Researcher: The target is a SAM-dependent methyltransferase from a Marinimicrobia bacterium: MTDKSLEVDNSLFWDNKYKKNEFSWDIGKPTPFFVNWSKSIKNKNSKNILIPGCGISSDVIFLAKSGFNVFACDFSDTAIKTLYFCNKQNNTDIKLIHQDFFNLNNQYNSFFDYILEYTFYCAINPSKRLLYVKNCNKLLKDSGMVIGIMLPIGDNTVASNPPFEVTLNELEDNFCSFFELEKLYPNNLSIQKRKGIEYIAEYKKINHNA

The starting binder is an antibody Fv, with heavy and light chains each numbered sequentially: VH: EVQLQQSGPVLVKPGASVKISCKASGYTSTDINMHWVRQSNGKSLEWIGRINTLLFKASYKHNFKDKASLTVDKSSSTAYMELHSLTSEDSAVYYCARLGRGYWGQGTTLTVSS VL: QAVVTQESALTTSPGETVTLTCRSSTGAVAELLQANWVQEKPDHLFTGLIAGDSIRIPGVPARFSGSLIGDKAALTITGAQTEDEAIYFCALLINGEYVFGGGTKLTVL

A model of the two together, with the target as the first chain:
């Protein structure tokens, strides 16, 4: 028996949380930073966006209505079913990927222009954070970007339950070989209850053709 | 291009302290951590610690916590390592590095001799 | 405390392909660890070769490549040159700390 397995690795753990309506991480509206970020992107209909661990996020619908090619990834049955109905109600064409983010089909290699991170990095098993970064690198086009709202930022020990703490040192350690850090600053558009614990981090995939 | 230029060789007596500098040029926004590494006479490389230049916070391998102090001066793009209470066991070549990016300083030879 | 293991020495000839390996005593290398390769030449000159398992550092010749093979990280030199005679260290990022192997002395005859 290995100590590196956690309940968060199991899709049933997350599916049960959705079935019990236990998703306090959801803010119930499009994330203000992603709303502002989306306004800066030209030719949205040619951009493929992956939202990993998307849950029932309002960002997925908002970005699809904004004109992006949105791919929503979650391994929870309940999350995917909920998004399916949201697609119908909103007349959107969100692509639903009912797969484990860590085992996505090879058709998605070098496919995405952007990966939008919010509340997923802190929810996965911390021992898989480097693998998360490696997977983001694999899934992005050359010059593709991770656009992340990283939380909860601190310098204390890892908690026993999600959200697991994130440190700026570990972000540098995990990302620096795979991405150029374009921007890193406190999120001034945080919702009130998350003020002071969120950082904006924008990472550009390093080009391997040198 | 990133270059890391270290201060020159140092010869000191046991019990002394020294401060080694590492000046970065060609700097990019991704150069947050500066790492320090040493190689003692024919031995493997040892990671000493890193300093986060955004937070001005250092973290150290356990056995170096009382030996090394890492600082940075952003205005001159220079990182510093101060080594305390030196003994002959501390004689080594010391390097600053951006380890995850593969950039290394040229090394600073430290000799501690009575 | 994790130990990183490399071959102590390897011999090759100009034009040959040679592969150096690196593994952790913790038993898991590939997906959960990050491998970095650095070359040491005479007078303690260190040059980074590979970061992030397989990412070639700018300016490094294309004959150097990094990969993961089973439970090991690997550095492959395709078409070795006489100037590739050096000591090659791997470093693994383990629990927020870099751990170096003992180095592989590559001889090119």
């Amino acid at each position: 028996m290995t100590d590196k397995s956690l309940e968060v690795d199991n899709s049933l753990f997350w599916d049960n949380k959705y079935k019990k309506n236990e998703f306090s991480w959801d803010i119930g509206k499009p994330t203000p930073f992603f709303v502002n970020w989306s306004k800066s992107i030209k030719n949205k209909n040619s951009k493929n966006i992956l939202i990993p661990g998307c849950g029932i996020s309002s960002d997925v619908i908002f970005l699809a209505k904004s004109g992006f090619n949105v791919f929503a990834c979650d391994f929870s049955d309940t999350a995917i079913k909920t998004l399916y109905f949201c697609n119908k109600q909103n007349n959107t064409d969100i692509k639903l990927i009912h797969q484990d983010f860590f085992n996505l089909n090879n058709q998605y290699n070098s496919f995405f222009d952007y990966i939008l991170e919010y509340t997923f990095y802190c929810a996965i098993n911390p021992s898989k954070r480097l693998l998360y970064v490696k997977n983001c690198n694999k899934l992005l086009k050359d010059s593709g970007m991770v656009i992340g709202i990283m939380l909860p930022i601190g310098d204390n020990t890892v908690a026993s339950n999600p959200p697991f703490e994130v440190t700026l040192n570990e972000l540098e350690d995990n990302f620096c070989s795979f991405f150029e850090l374009e921007k890193l600053y406190p999120n001034n558009l945080s919702i009130q209850k998350r003020k002071g614990i969120e950082y904006i981090a924008e990472y550009k995939k390093i080009n391997h053709n040198a | 291009e990133v270059q890391l230029q270290q201060s020159g060789p140092v010869l000191v007596k046991p019990g002394a302290s020294v401060k080694i500098s590492c000046k970065a040029s060609g700097y990019t926004s991704t150069d947050i951590n500066m790492h320090w590494v040493r190689q003692s006479n024919g031995k493997s490389l040892e990671w000493i610690g890193r300093i986060n230049t955004l937070l001005f916070k250092a973290s150290y391998k356990h056995n170096f916590k009382d030996k090394a102090s890492l600082t940075v001066d952003k205005s001159s793009s220079t990182a510093y390592m101060e080594l305390h209470s030196l003994t002959s066991e501390d004689s080594a070549v010391y390097y600053c590095a951006r380890l995850g990016r593969g950039y290394w300083g040229q090394g600073t030879t430290l000799t501690v001799s009575s | 405390q994790a130990v990183v293991t490399q071959e102590s020495a390897l011999t090759t000839s100009p034009g040959e392909t040679v592969t150096l390996t690196c593994r952790s005593s913790t038993g898991a290398v590939a997906e959960l660890l990050q491998a970095n390769w650095v070359q040491e030449k005479p007078d303690h000159l260190f040059t980074g070769l590979i970061a992030g398992d397989s990412i070639r550092i700018p300016g490094v010749p294309a004959r150097f490549s990094g990969s993961l093979i089973g439970d090991k990280a690997a550095l492959t030199i395709t078409g070795a040159q006489t100037e590739d005679e050096a000591i090659y260290f791997c470093a693994l990022l383990i629990n927020g700390e870099y751990v170096f192997g003992g180095g592989t002395k590559l001889t090119v005859l």

Where does it sit?

Modeller: Mainly on the target's helix around Asn169 to Phe178, the strand that follows, and Lys134 on another helix. Binder residues here are marked heavy or light, and the rest are the target's. No design has been made or tested, so every structure and outcome is computed.

Researcher: After light Gly52 to Leu, how well does it bind?

Modeller: Probably far less well than the starting design, our incumbent. This CDR-L2 glycine grazes Ser177 and Phe178, and the variant has no reliable pose. There may be no room for a leucine against the helix.

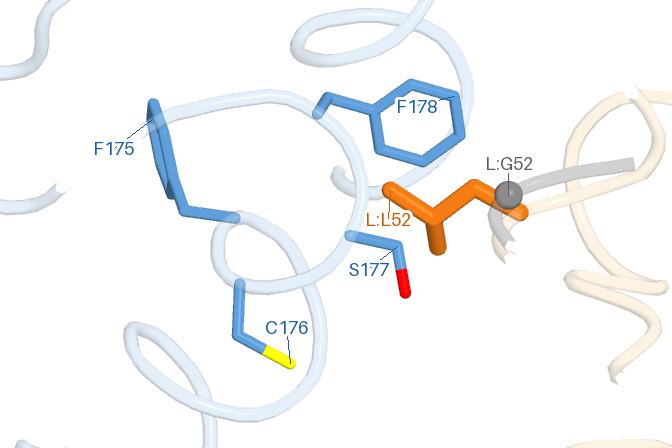
Light Gly52 to Leu, with the variant laid onto the earlier pose near Ser177 and Phe178; old side chains are gray, new ones orange and target residues blue. These views use one predicted model apiece and draw its polar contacts as dashes; the description keeps to bonds found in a majority of the models.

Researcher: Consider heavy Arg101 to Trp. Does it raise, lower or preserve binding?

Modeller: It lowers predicted binding sharply. This CDR-H3 arginine hydrogen-bonds to the backbone of Cys176 and Phe179 and forms a salt bridge with Glu180. Tryptophan lacks the charge and the spread of hydrogen-bond donors, which may be why no clear pose emerges.

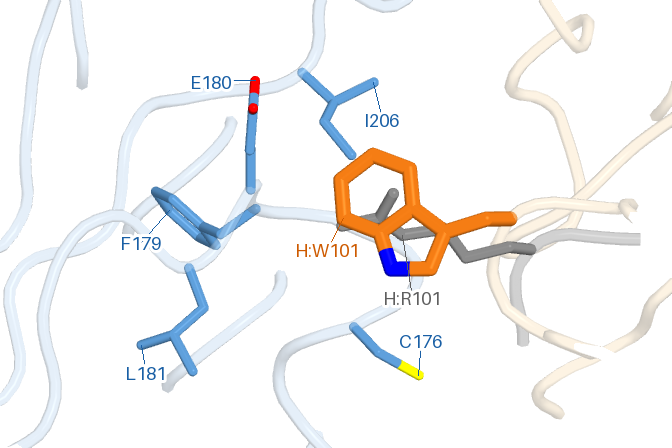
Heavy Arg101 to Trp, with Cys176, Phe179 and Glu180.

Researcher: Could heavy Leu54 to Gly with heavy Arg101 to Gly cost it some grip?

Modeller: Yes, the predicted grip loosens greatly. Glycines can replace neither the CDR-H2 leucine's nonpolar contact with Leu184 nor the arginine's polar bonds. The pose becomes uncertain, and either loss could be responsible.

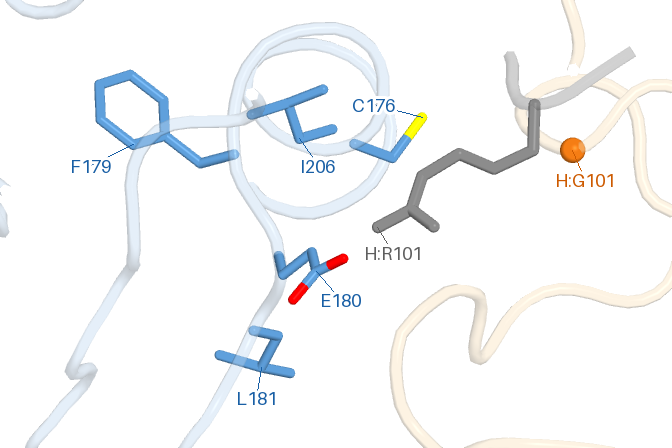
Heavy Arg101 to Gly, with Cys176, Phe179 and Glu180.

Researcher: If heavy Leu54 to Tyr and heavy Gly100 to Asp go in, is the complex more or less stable?

Modeller: Less stable, by prediction. Tyrosine still rests against Leu184. In CDR-H3, glycine's backbone hydrogen bond to Ser177 gives way to an aspartate that touches Cys176 and Ser177 and bonds to the latter. Those contacts don't explain the decline, though burying a charge could be costly.

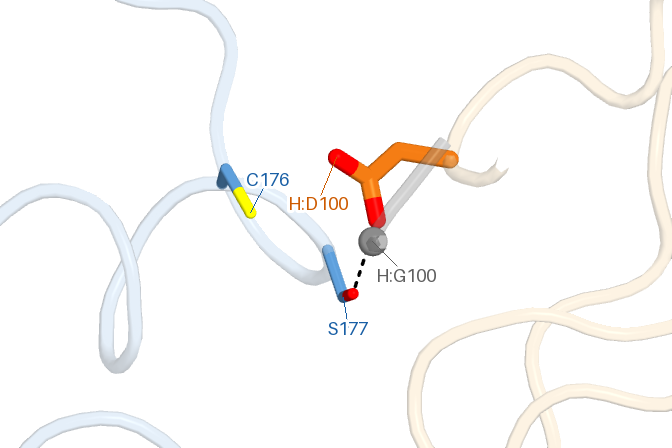
Heavy Gly100 to Asp, with Cys176 and Ser177.

Researcher: How does it bind after heavy Arg101 to Lys and light Gly52 to Phe?

Modeller: Probably far less well, and its placement is unclear. Lysine keeps the charge but may not span the backbone and Glu180 as arginine does. Phenylalanine may also crowd Ser177 and Phe178, so lysine can't be judged alone.

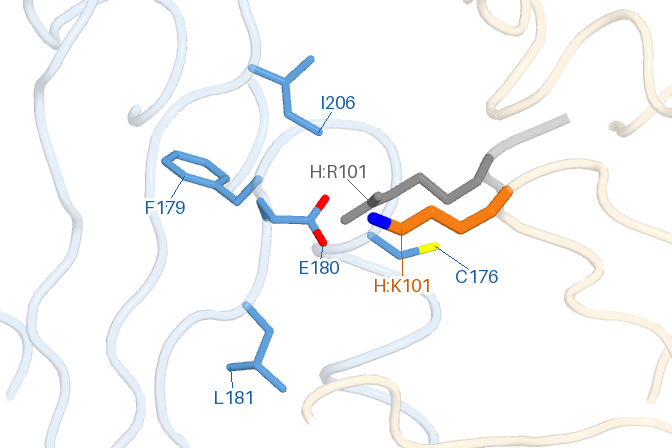
Heavy Arg101 to Lys, with Cys176, Phe179 and Glu180.

Researcher: Consider light Leu33 to Met with light Gly52 to Ile. What happens to binding?

Modeller: It is predicted to fall steeply, leaving no dependable pose. Light Leu33, in CDR-L1, bonds to Lys134 through its backbone, which methionine could also do. I suspect the isoleucine, since leucine alone at light 52 has a similar effect.

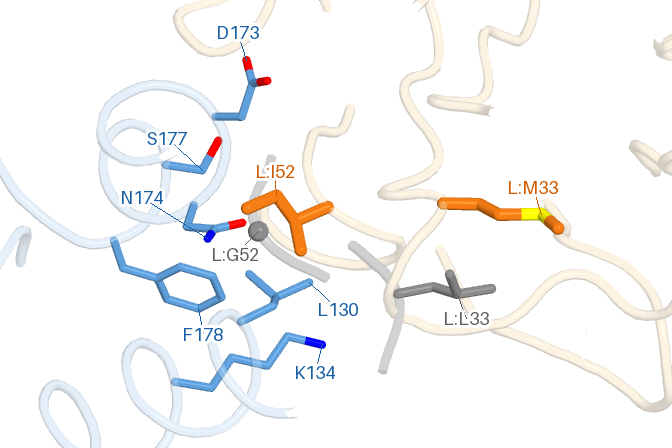
Light Gly52 to Ile and light Leu33 to Met, with Lys134, Ser177 and Phe178.

Researcher: Could heavy Ser59 to His with heavy Gly100 to Phe loosen the grip?

Modeller: Yes, the modelled grip is much weaker. The CDR-H2 serine only brushes Asn169, while the glycine bonds to Ser177. Either new ring might crowd the helix, but without a trustworthy pose I can't say which.

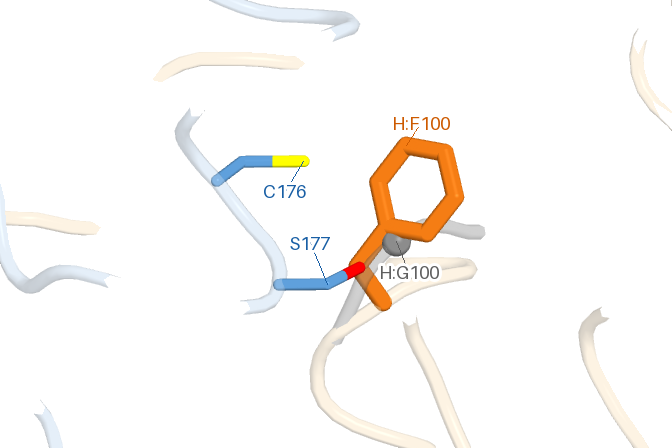
Heavy Gly100 to Phe, with the variant laid onto the earlier pose near Cys176 and Ser177.

Researcher: With heavy Asn52 to Ala and light Leu93 to Asn, is the complex more or less stable?

Modeller: About equally stable in the prediction, so the incumbent stays. Alanine gives up CDR-H2's hydrogen bond to Asn169, and heavy Ile32 loses touch with Glu172 and Leu181. In CDR-L3, asparagine hydrogen-bonds to Asp173, which leucine only leans on. Gains and losses may cancel.

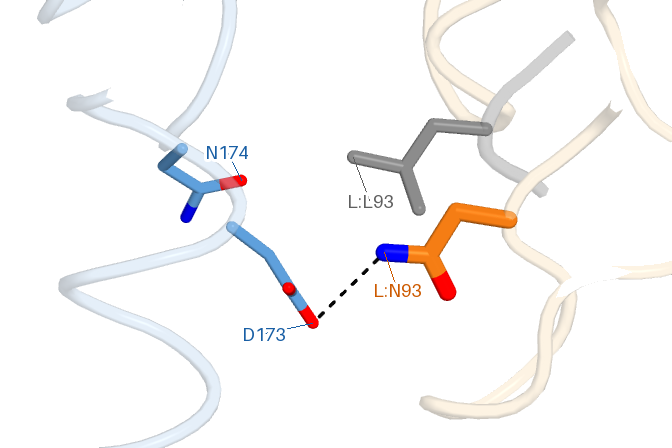
Light Leu93 to Asn, with Asp173 and Asn174.

Researcher: How well does it bind after heavy Arg101 to Asn and light Leu93 to Lys?

Modeller: Probably far less well, with no settled pose. Lysine might suit the acidic Asp173, but the short, neutral asparagine cannot replace arginine's salt bridge with Glu180. That loss is the likelier cause, though the pair doesn't isolate it.

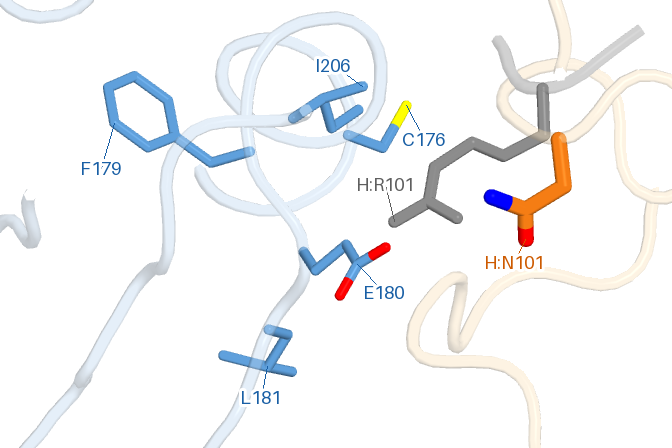
Heavy Arg101 to Asn, with Cys176, Phe179 and Glu180.

Researcher: Consider heavy Asn33 to Tyr. Is binding raised, lowered or preserved?

Modeller: Greatly lowered, the prediction says. This CDR-H1 asparagine lies against Glu172, and the variant cannot be placed with any certainty. A large aromatic ring probably doesn't fit so close to the helix.

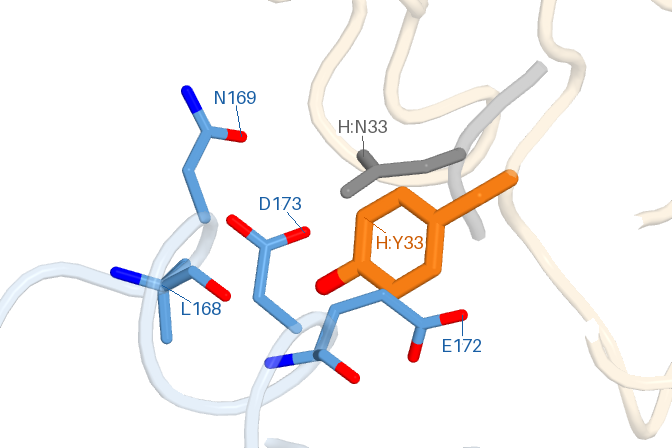
Heavy Asn33 to Tyr, with the variant laid onto the earlier pose near Asn169, Glu172 and Asp173.

Researcher: Could heavy Gly100 to Ser with light Leu93 to Arg cost some grip?

Modeller: No, the predicted grip tightens, and this variant becomes the incumbent. Arginine keeps leucine's contact with Asp173 and adds hydrogen bonds to its backbone and to Asn174, plausibly suiting this polar, acidic patch. Serine trades the backbone bond to Ser177 for contact with Cys176 and Ser177. Heavy Asn33 also shifts from Glu172 to bond with Asp173. Neither edit can take the credit alone.

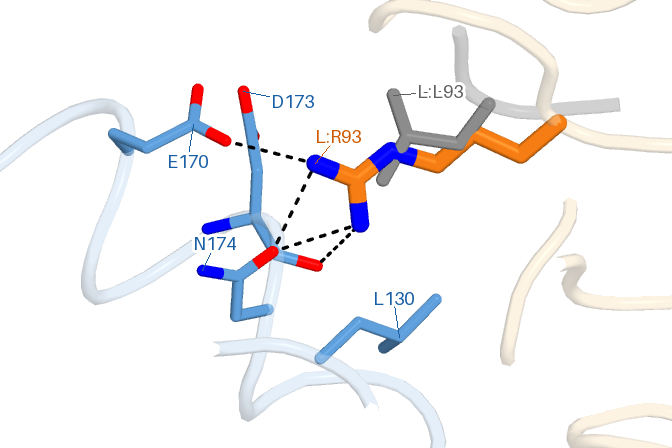
Light Leu93 to Arg, with Asp173 and Asn174.

Researcher: If heavy Asp31 to Gly goes in with heavy Ser100 to Gly, what happens to stability?

Modeller: The complex is predicted to be more stable, giving a new incumbent that keeps light Arg93. Heavy Gly100 regains its backbone bond to Ser177. In CDR-H1, the aspartate has no lasting contact, whereas glycine skims Glu172, Leu181 and Leu184. Removing a negative charge near Glu172 may help. Heavy Asn33 and heavy His35 gain bonds to the Asn169 backbone and Asp173 respectively, while heavy Thr30 lets go of Glu180 and heavy Asn52 loses its bond to Asn169.

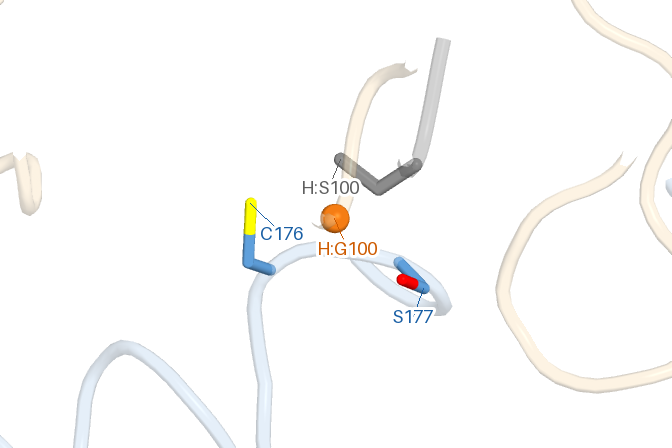
Heavy Ser100 to Gly, with Cys176 and Ser177.

Researcher: After heavy Thr30 to Trp, how well does it bind?

Modeller: Probably far less well. The threonine lightly touches Leu181 and Leu184, and tryptophan finds no stable contact. The new bonds from heavy Asn33 and heavy His35 disappear, although heavy Asn52 regains its own. The bulky ring may disturb how CDR-H1 sits.

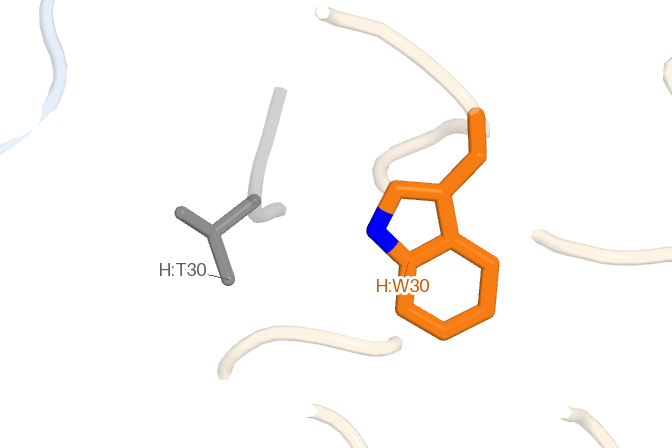
Heavy Thr30 to Trp, with the old binder laid onto the new pose and no target residue close enough to draw.

Researcher: Consider heavy Arg98 to Ala. What does it do to binding?

Modeller: It roughly preserves predicted binding, and the incumbent stays. In CDR-H3, the arginine forms a salt bridge with Glu172, while alanine makes no lasting contact. Heavy Arg101 picks up a bridge to Glu172, which may compensate.

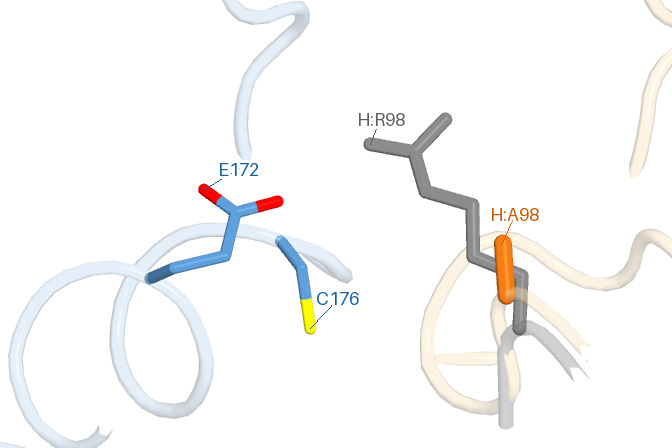
Heavy Arg98 to Ala, with Glu172 and Cys176.

Researcher: Could heavy Gly31 to Lys with heavy Leu55 to Val weaken the grip?

Modeller: Yes, the computed grip loosens. Lysine only grazes Glu172, Leu181 and Glu182, forming no salt bridge. In CDR-H2, the shorter valine keeps Leu168 but loses Tyr199. Heavy Asn52 and heavy Leu54 also leave Leu168, and heavy His35 loses its bond to Asp173. Thinner nonpolar packing may contribute, though either edit could be the cause.

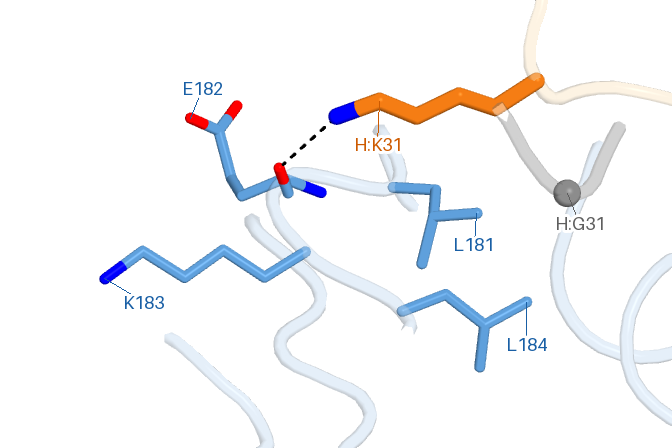
Heavy Gly31 to Lys, with Leu181, Glu182 and Leu184.

Researcher: If heavy Ser29 to Phe goes in, is the complex more or less stable?

Modeller: More stable, as modelled, and it becomes the incumbent. Serine just brushes Leu181, and phenylalanine has no persistent target contact, though heavy Asn52 gains a backbone bond to Asn169. Direct contacts don't explain this. Antibodies often tuck a phenylalanine here beneath CDR-H1, so it may steady the loop.

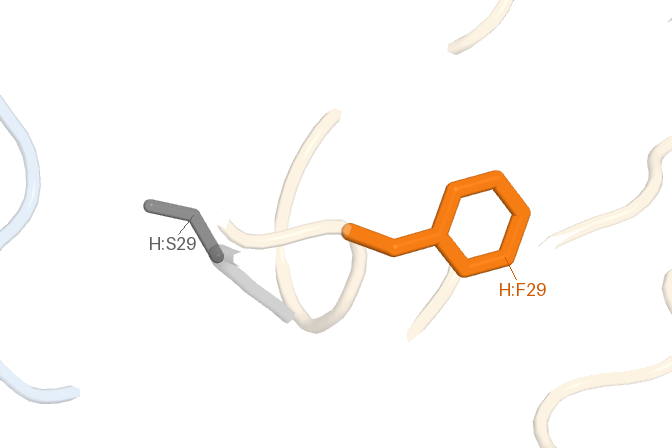
Heavy Ser29 to Phe, with the old binder laid onto the new pose and no target residue close enough to draw.

Researcher: How well does it bind after heavy Gly31 to Ser and light Asp53 to Val?

Modeller: Probably far less well. Serine settles against Leu181, but valine gives up CDR-L2's salt bridge with Lys134 and makes no lasting contact. Heavy Asn33 also rearranges and loses its bond to Asp173. Both the missing charge pair and a shifted CDR-H1 could matter.

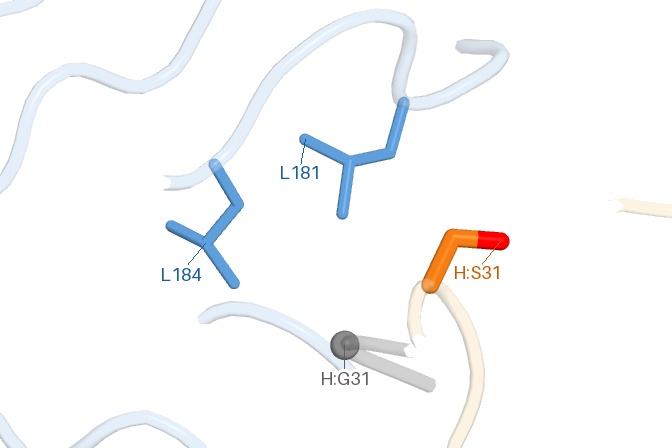
Heavy Gly31 to Ser, with Leu181 and Leu184.

Researcher: Which design comes out best overall?

Modeller: The one carrying heavy Ser29 to Phe, heavy Asp31 to Gly and light Leu93 to Arg. It is predicted to bind far better than the start, with a well-defined interface. Its sequence is: VH: EVQLQQSGPVLVKPGASVKISCKASGYTFTGINMHWVRQSNGKSLEWIGRINTLLFKASYKHNFKDKASLTVDKSSSTAYMELHSLTSEDSAVYYCARLGRGYWGQGTTLTVSS VL: QAVVTQESALTTSPGETVTLTCRSSTGAVAELLQANWVQEKPDHLFTGLIAGDSIRIPGVPARFSGSLIGDKAALTITGAQTEDEAIYFCALRINGEYVFGGGTKLTVL

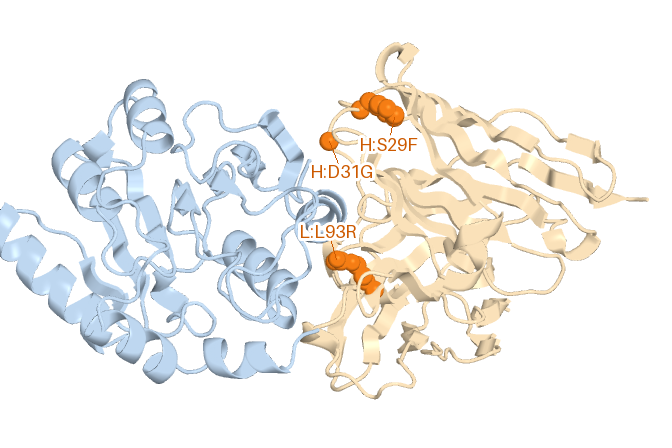
The whole final complex, with the target pale blue, the binder pale orange and side chains that differ from the start as orange spheres.

Researcher: So what does this target want from a binder?

Modeller: The predictions favor positive charges and hydrogen-bond donors along its acidic helix and strand. Heavy Arg101 reaches Glu180 and the nearby backbone, and every variant replacing it fares far worse. Heavy Asn33, heavy His35, heavy Arg50 and light Arg93 gather around Asp173, while heavy Arg98 appears dispensable.

On the flanks, they favor nonpolar heavy Leu54 and heavy Leu55 against the patch of Leu168, Leu184 and Tyr199, and acidic light Asp53 opposite Lys134, though none of these is changed alone. Heavy Phe29 seems to help indirectly.

They also favor staying small where the loops approach closely, with glycine at light 52 and, on evidence from paired edits, at heavy 31 and heavy 100. The things to avoid are bulk at those positions, large rings at heavy 30 or heavy 33, and the loss of heavy Arg101.